A lone tryptophan, set in a helix among hydrophobic side chains, marks this site on the HigA family addiction module antidote protein from Alphaproteobacteria. A short strand and a loop add backbone groups available for hydrogen bonding. All structures and binding effects described here come from computation, and none is an experimental observation.

Target sequence: MREHVLPGLNLSVSQAARDLVVTRQTLHRILAGNAAITTEMALRLEKFCGVSSQFWLDRQHQYELQRTKSDLASVLSRIPSRQLVDTVVRKMGASDAE

Starting nanobody: QLQLVESGGGLVQAGGSMRLSCAASGSIINDIVGWHRQAPGKQRELVAAIVGRVPIYDDSVKGRFTISRDNTKNTVYLQMNSLKVEDTAVYYCARLLVVGGFFRQYWGQGTQVTVSS

Backbone model:
Amino acid sequence: MREHVLPGLNLSVSQAARDLVVTRQTLHRILAGNAAITTEMALRLEKFCGVSSQFWLDRQHQYELQRTKSDLASVLSRIPSRQLVDTVVRKMGASDAE
Amino acid sequence: QLQLVESGGGLVQAGGSMRLSCAASGSIINDIVGWHRQAPGKQRELVAAIVGRVPIYDDSVKGRFTISRDNTKNTVYLQMNSLKVEDTAVYYCARLLVVGGFFRQYWGQGTQVTVSS
């Protein structure tokens, strides 16, 4: 059988909240998609179930970059690009990687 | 885009059993996945979820329902036993993601489960 069921494990939301050391209401809000993700919660979930905290936090950082880019659009459009010629930029990028 | 497609719903007598399936169009191996339900006139409520490899159940279904996942088929299952009339609802497969700094649920279209007395 290819179904993955953990034998003998029948956790209620109440018991899972105790294991995570959070309130039952907090866990309900998370599982309903009504809670903010925090670094603390990401670490609790990683310990509890093995899903990497970095996975959740990377998604948050990508969102923050896109939101800030949208909020700054008019300012960014007024900032000139002081680009170097392509050859110099490639050398600077490659050399600085050392 | 990841899609979730539920199947397996229908009409069943009280005391009976039914198995729901949810096919995902992509990998769900590291996801929090689950089932929610919405009865007429009520809000959608959690039924069961798999957090990592740990199944978690609402108290009203614990011991009667079993959630499982087959990662090779990207499919989530809900085995429902000892069904009661109160279990009548539209059942939604769900995948919990992080969007915009929040946990967000992405839903399938739902499958009707009707339990007759």

Numbering runs sequentially along each chain, without an antibody scheme, and residues belong to the binder unless marked as the target's. The nanobody lays CDR2 along the target strand at Asn10 to Ser12, while CDR3 reaches target Trp56 and the loop from Gly33 to Ile37. Each mutant is made from, and compared with, the current lead, initially the starting nanobody.

I56L+F102L alters Ile56 in CDR2, which rests on target Val13, Ala16 and Phe48, and Phe102 in CDR3, which covers target Ala35 and Ala36. Predicted binding is essentially unchanged, and the mutant is set aside. Leu56 meets target Leu11 and Ala16, and Leu102 keeps target Ala36, suggesting that both positions accept another hydrophobic shape.

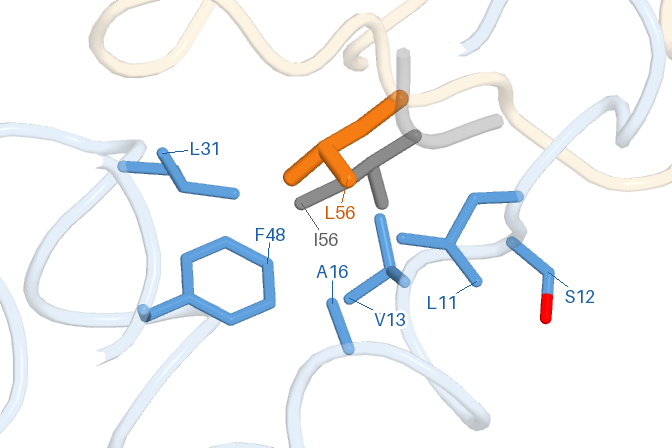
I56L near target Leu11, Val13, Ala16 and Phe48, with the old side chain gray, the new one orange and target residues blue. Only one of the repeated predictions is pictured each time, with dashes for its possible hydrogen bonds; the text counts only contacts that most of the models share.

In G52R+F103N, Gly52 starts out grazing target Cys49 and Val51, whereas Phe103 contacts target Ile30, Ala35, Ile37, Met41, Leu45 and Trp56. The mutant ranks about level and is not kept. Asn103 gives up that packing and a backbone bond to target Ala35, but Arg52 lies against target Val51, and binder Ile56 and Leu96 gain target Leu31. These gains may offset the missing ring.

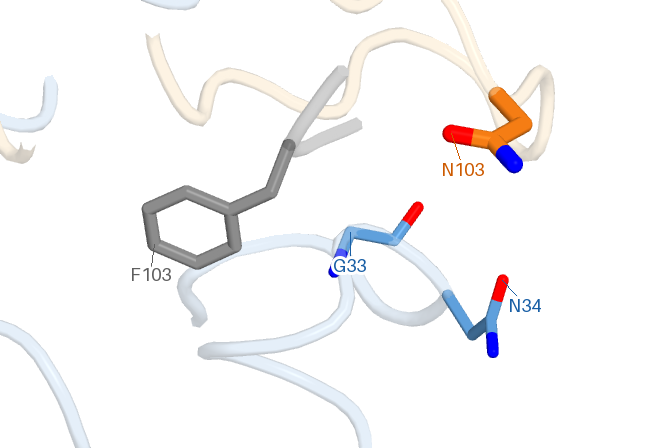
F103N beside target Gly33 and Asn34, with the old binder laid onto the new pose.

G52Y+V54M+D58W+V98L replaces the lightly engaged Gly52 and Asp58 along with two valines. Val54 touches target Leu9, Leu11, Phe48 and Cys49, and Val98 touches target Ile37, Trp56 and Arg59. The combination scores below the current lead. It has no reliable pose, so crowding by four larger side chains is only a possibility.

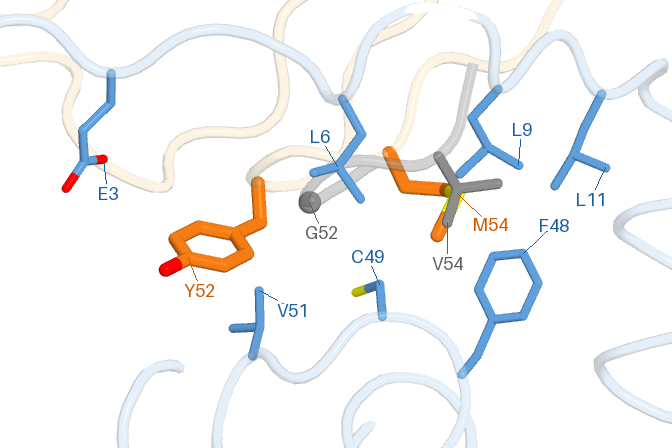
V54M and G52Y with target Leu9, Leu11, Phe48, Cys49 and Val51.

V54L+Q105Y lengthens Val54 in its hydrophobic patch and replaces Gln105, which hydrogen-bonds to the backbone of target Leu31 and leans on target Ala32. Predicted binding is reduced. The binder's placement becomes uncertain, although losing an amide suited to the target backbone could contribute.

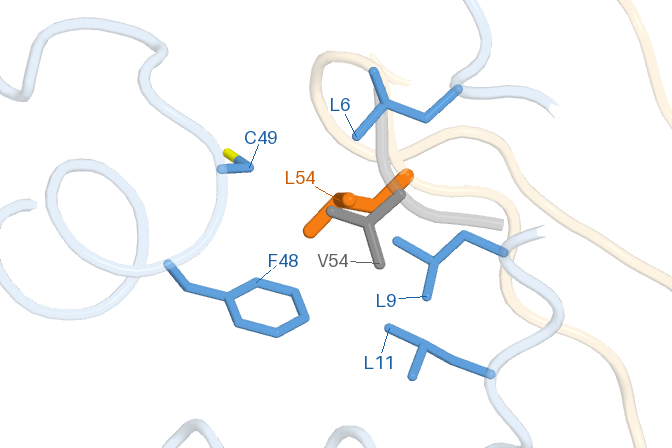
V54L among target Leu6, Leu9, Leu11, Phe48 and Cys49.

Y57F+V98I+F102L+R104Y revisits Val98 and Phe102 and also alters Tyr57, backbone-paired with target Leu11 and Val13, and Arg104, bonded to the backbone of target Gly33. It ranks alongside the current lead, which stays. Phe57 preserves the pairing, which needs no hydroxyl, and Tyr104 bonds to the backbone of target Leu31. Binder Val51 loses target Phe48 and Cys49, so gains and losses may cancel.

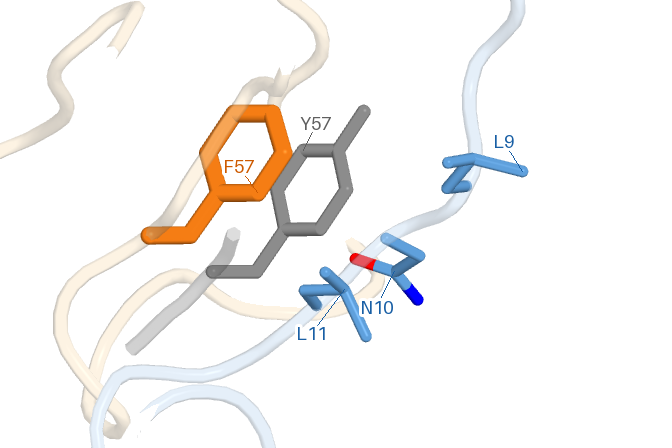
Y57F alongside target Leu9, Asn10 and Leu11.

In R53K+D58T+L97N+V98T, only Val98 starts with firm contacts, against target Ile37, Trp56 and Arg59. These changes are predicted to impair binding. No dependable pose emerges. A hydroxyl may suit the surroundings of target Trp56 poorly, but the other changes could equally be responsible.

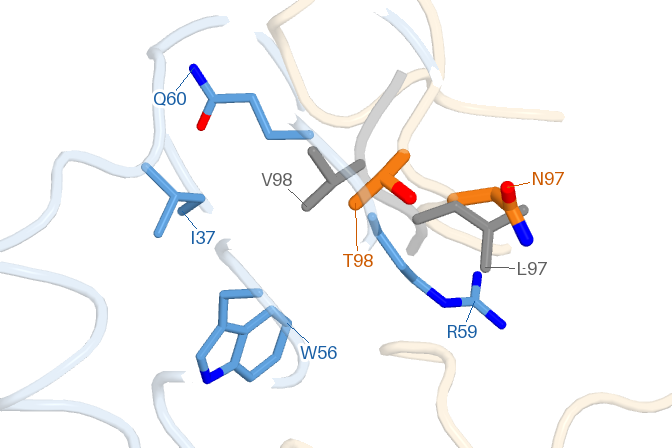
V98T and L97N with target Ile37, Trp56, Arg59 and Gln60.

I32Y+P55Y+I56M+Y57H alters Ile32 in CDR1, which touches target Trp56, and a CDR2 stretch running from Pro55, on target Leu9, to the strand-pairing Tyr57. The mutant ranks lower. Its position on the target is too uncertain for contacts to explain why.

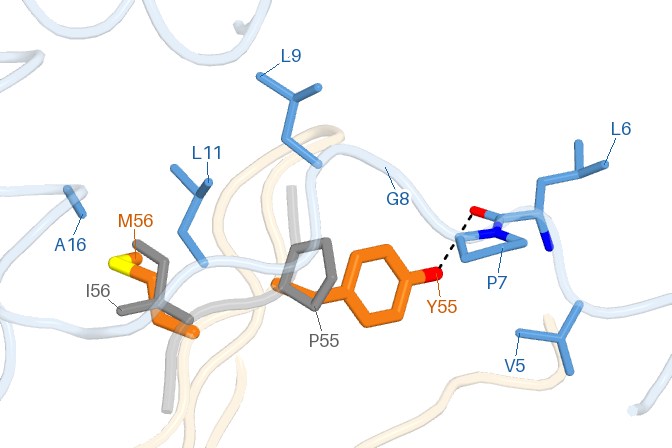
P55Y and I56M near target Val5 through Leu9, Leu11 and Ala16.

V98P+Q105N changes both flanks of CDR3, the valine beside target Trp56 and the glutamine bonded to target Leu31. Predicted binding is improved, and this mutant becomes the current lead. Pro98 retains target Trp56 and Arg59, Asn105 bonds to the backbones of both target Leu31 and Ala32, and Leu96 gains target Leu31. Proline may steady the loop while the shorter amide fits the end of the target helix, though their contributions cannot be separated.

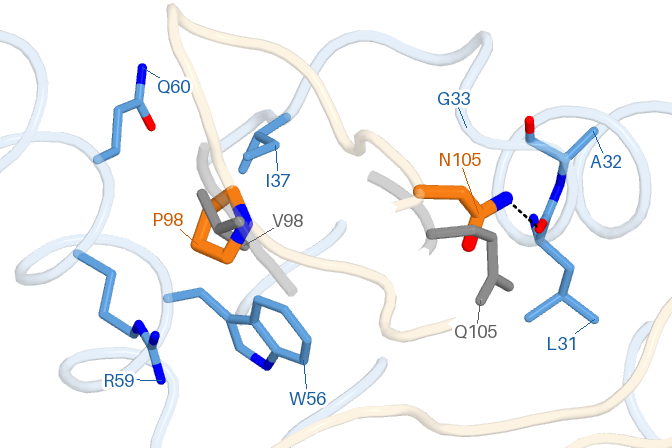
V98P and Q105N with target Leu31, Ala32, Trp56 and Arg59.

P98A+F103M replaces the new proline and the phenylalanine, both in contact with target Trp56. The pair scores below the current lead. Ala98 merely brushes target Arg59, and Met103 keeps its backbone bond but packs only against target Ile37. Thinner coverage around the tryptophan is a likely cause.

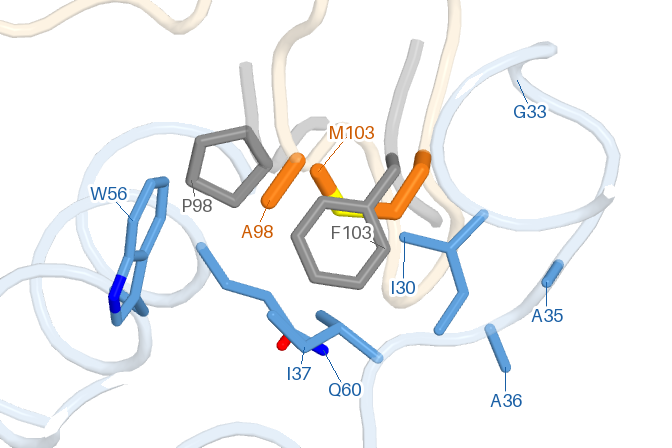
F103M and P98A near target Ile30, Ala35, Ile37 and Trp56.

F102R+F103L removes neighboring rings, one lying over target Ala35 and Ala36, the other reaching in toward target Leu45 and Trp56. Predicted binding is reduced. Arg102 only skims the loop, and Leu103 packs against just target Ile37 and Trp56. A new salt bridge from Arg53 to target Glu3 apparently fails to repay the lost packing.

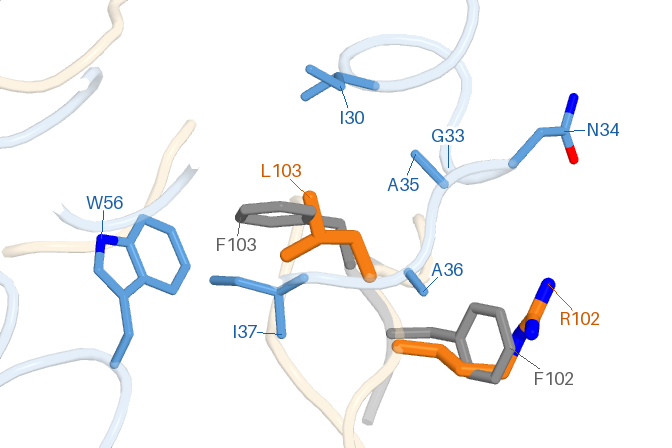
F103L and F102R with target Ile30, Gly33 through Ile37, and Trp56.

N30M+V54F changes Asn30, which in the current lead touches target Phe55, and Val54, here against target Phe48. The ranking hardly moves, and neither change is kept. Met30 has no lasting contact, while Phe54 spreads over target Leu9, Leu11, Phe48 and Cys49. This patch seems to have room for a ring, so size alone is unlikely to explain the earlier Met54 and Leu54 results.

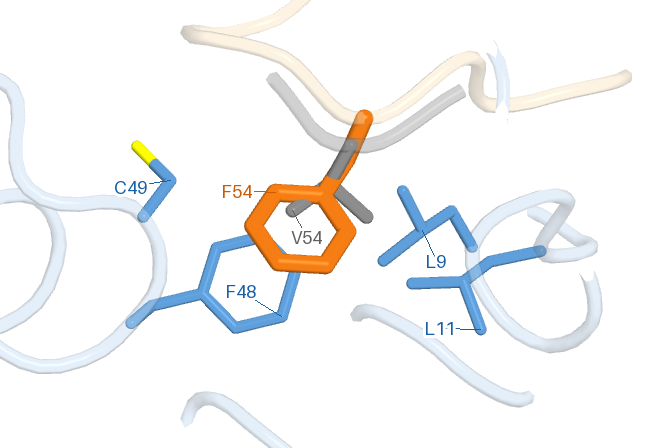
V54F among target Leu9, Leu11, Phe48 and Cys49.

N30M+P55M+V99F+G100Y again replaces Asn30, together with Pro55 on target Leu9 and two CDR3 residues that graze target Tyr63. It ranks higher and takes over as the current lead. Met55 forms backbone hydrogen bonds with target Leu9 and Leu11, Arg53 forms one with target Cys49, and Tyr57 bonds to target Asn10. Tyr100 meets target Tyr63, while Met30 and Phe99 find no steady partner. Proline lacks a backbone NH, so replacing it plausibly extends the strand pairing.

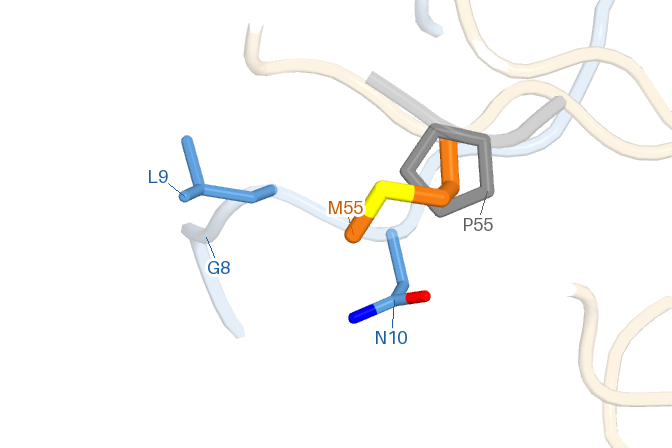
P55M beside target Gly8, Leu9 and Asn10.

G52Y+I56Y+L96Y+P98V puts tyrosines at the marginal Gly52 and at Ile56 and Leu96, which share target Leu31, and removes the proline beside target Trp56. Predicted binding is sharply reduced. Two rings might crowd target Leu31, but there is no trustworthy pose to confirm this.

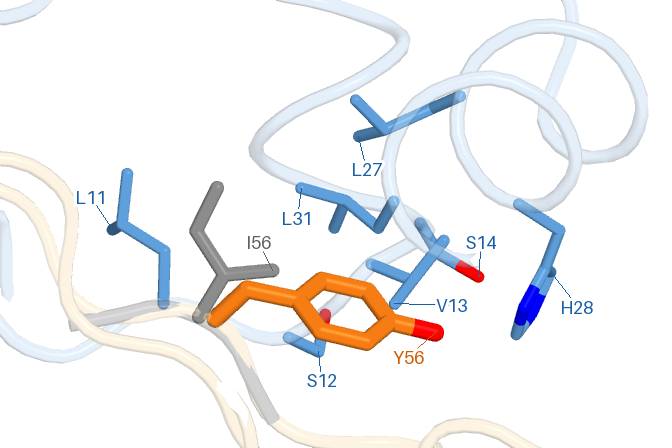
I56Y near target Val13, Leu27, His28 and Leu31, with the mutant laid onto the earlier design's pose.

M55P+F102E replaces the methionine paired with target Leu9 and Leu11 and the ring over target Ala35 and Ala36. The mutant scores far below the current lead. Pro55 touches target Val5 and Leu9 but makes neither backbone bond, Arg53 loses target Cys49, and Glu102 has no stable contact. Broken strand pairing and a charge ill suited to the alanines may both contribute.

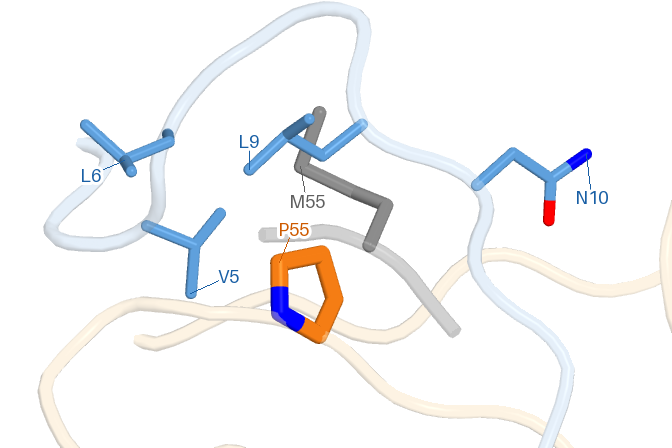
M55P with target Val5, Leu6, Leu9 and Asn10.

I32V+R104Q trims Ile32, now against target Val51 and Trp56, and replaces Arg104, now scarcely reaching target Gly33. Predicted binding is about the same, so the current lead stands. The pose shifts: Val32 adds target Phe55 and Asp58 forms a salt bridge with target Arg24, while Phe103 loses target Ile37. The exchange appears roughly even.

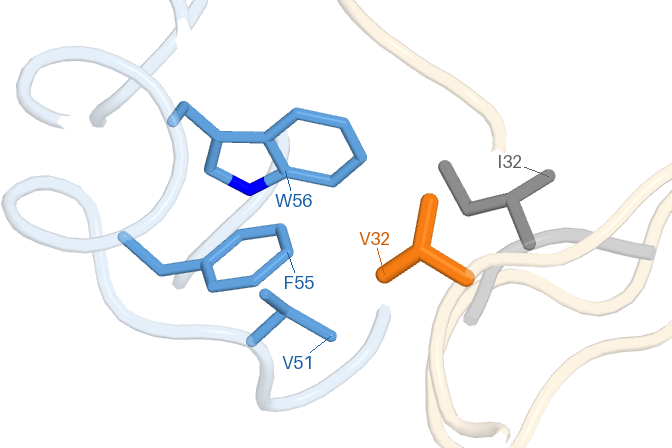
I32V beside target Val51, Phe55 and Trp56.

V54T+D58K alters Val54, against target Leu11, Phe48 and Cys49, and Asp58, at the fringe of target Val13 and His28. It is predicted to impair binding severely. With no settled pose, the reasons remain conjecture: threonine brings a hydroxyl into a nonpolar patch, and lysine may be repelled by target Arg24.

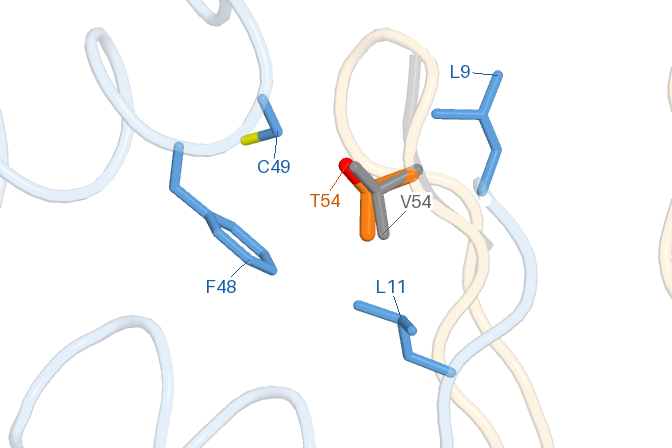
V54T among target Leu9, Leu11, Phe48 and Cys49, with the mutant laid onto the earlier design's pose.

M30N+Y100G restores the starting residues at Met30, which has no steady partner, and Tyr100, which rests on target Tyr63. The mutant scores above the current lead and replaces it. Asn30 also lacks a steady partner and Gly100 hardly reaches the target tyrosine, so contacts do not explain the gain. The result does suggest that the earlier four-change improvement came from Met55, Phe99 or both.

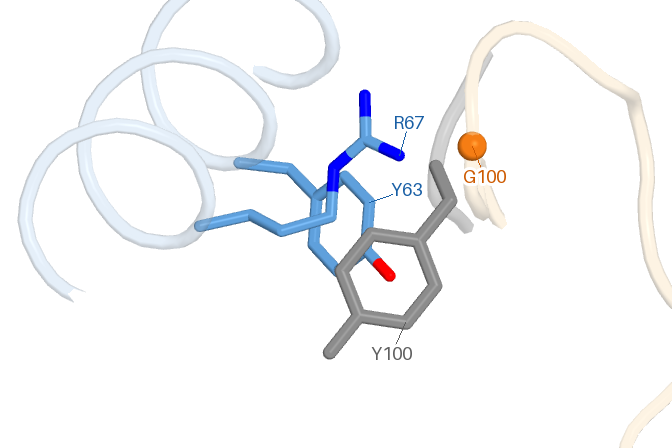
Y100G near target Tyr63 and Arg67.

V51L+M55P+F102E+F103L alters binder Val51 on target Cys49, the strand-pairing Met55, and both rings at target Ala35 and Ala36. It ranks far lower. Leu51 adds target Leu31, but Pro55 forfeits the backbone bonds, Glu102 only grazes the alanines, and the packing of Leu103 shrinks to target Ile37. Loosening CDR2 and CDR3 together probably accounts for the drop.

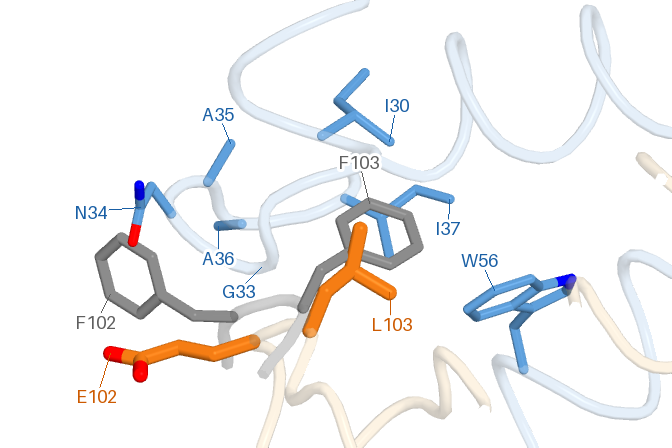
F103L and F102E with target Ile30, Gly33 through Ile37, and Trp56.

The best design overall is the one reached through M30N+Y100G, which differs from the start by P55M+V98P+V99F+Q105N. It ranks far higher than the starting nanobody, and its interface is predicted with confidence.

Its sequence: QLQLVESGGGLVQAGGSMRLSCAASGSIINDIVGWHRQAPGKQRELVAAIVGRVMIYDDSVKGRFTISRDNTKNTVYLQMNSLKVEDTAVYYCARLLPFGGFFRNYWGQGTQVTVSS

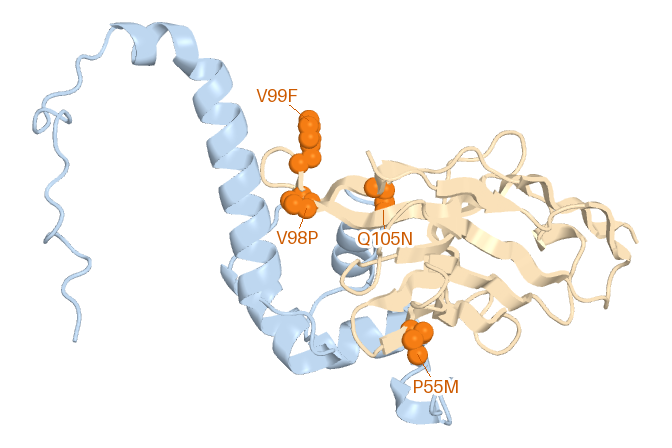
The whole final complex, with the target pale blue, the binder pale orange and side chains that differ from the start as orange spheres.

Against this target, the predictions favor backbone pairing supported by hydrophobic packing. In CDR2, they favor a residue with a free backbone NH at position 55, such as methionine, joining Tyr57 in pairing with target Leu9, Leu11 and Val13. Valine or phenylalanine at 54 suits the patch around target Phe48 and Cys49, and isoleucine or leucine at 56 suits target Ala16.

Around target Trp56, the preferred arrangement is a branched aliphatic residue at 32, proline at 98 and phenylalanine at 103, although one mutant loses that ring without a net predicted cost. Phenylalanine or leucine at 102 covers the target loop, while Gly101 and Phe103 bond to its backbone. Asparagine at 105, favored together with Pro98, engages the backbone of target Leu31 and Ala32.

The predictions disfavor proline at 55, charge at 102, threonine at 54 or 98, tyrosine at 52, 56 or 96, and replacement of Asp58. Each of these cautions rests on mutants with several changes, so none is established for one residue alone.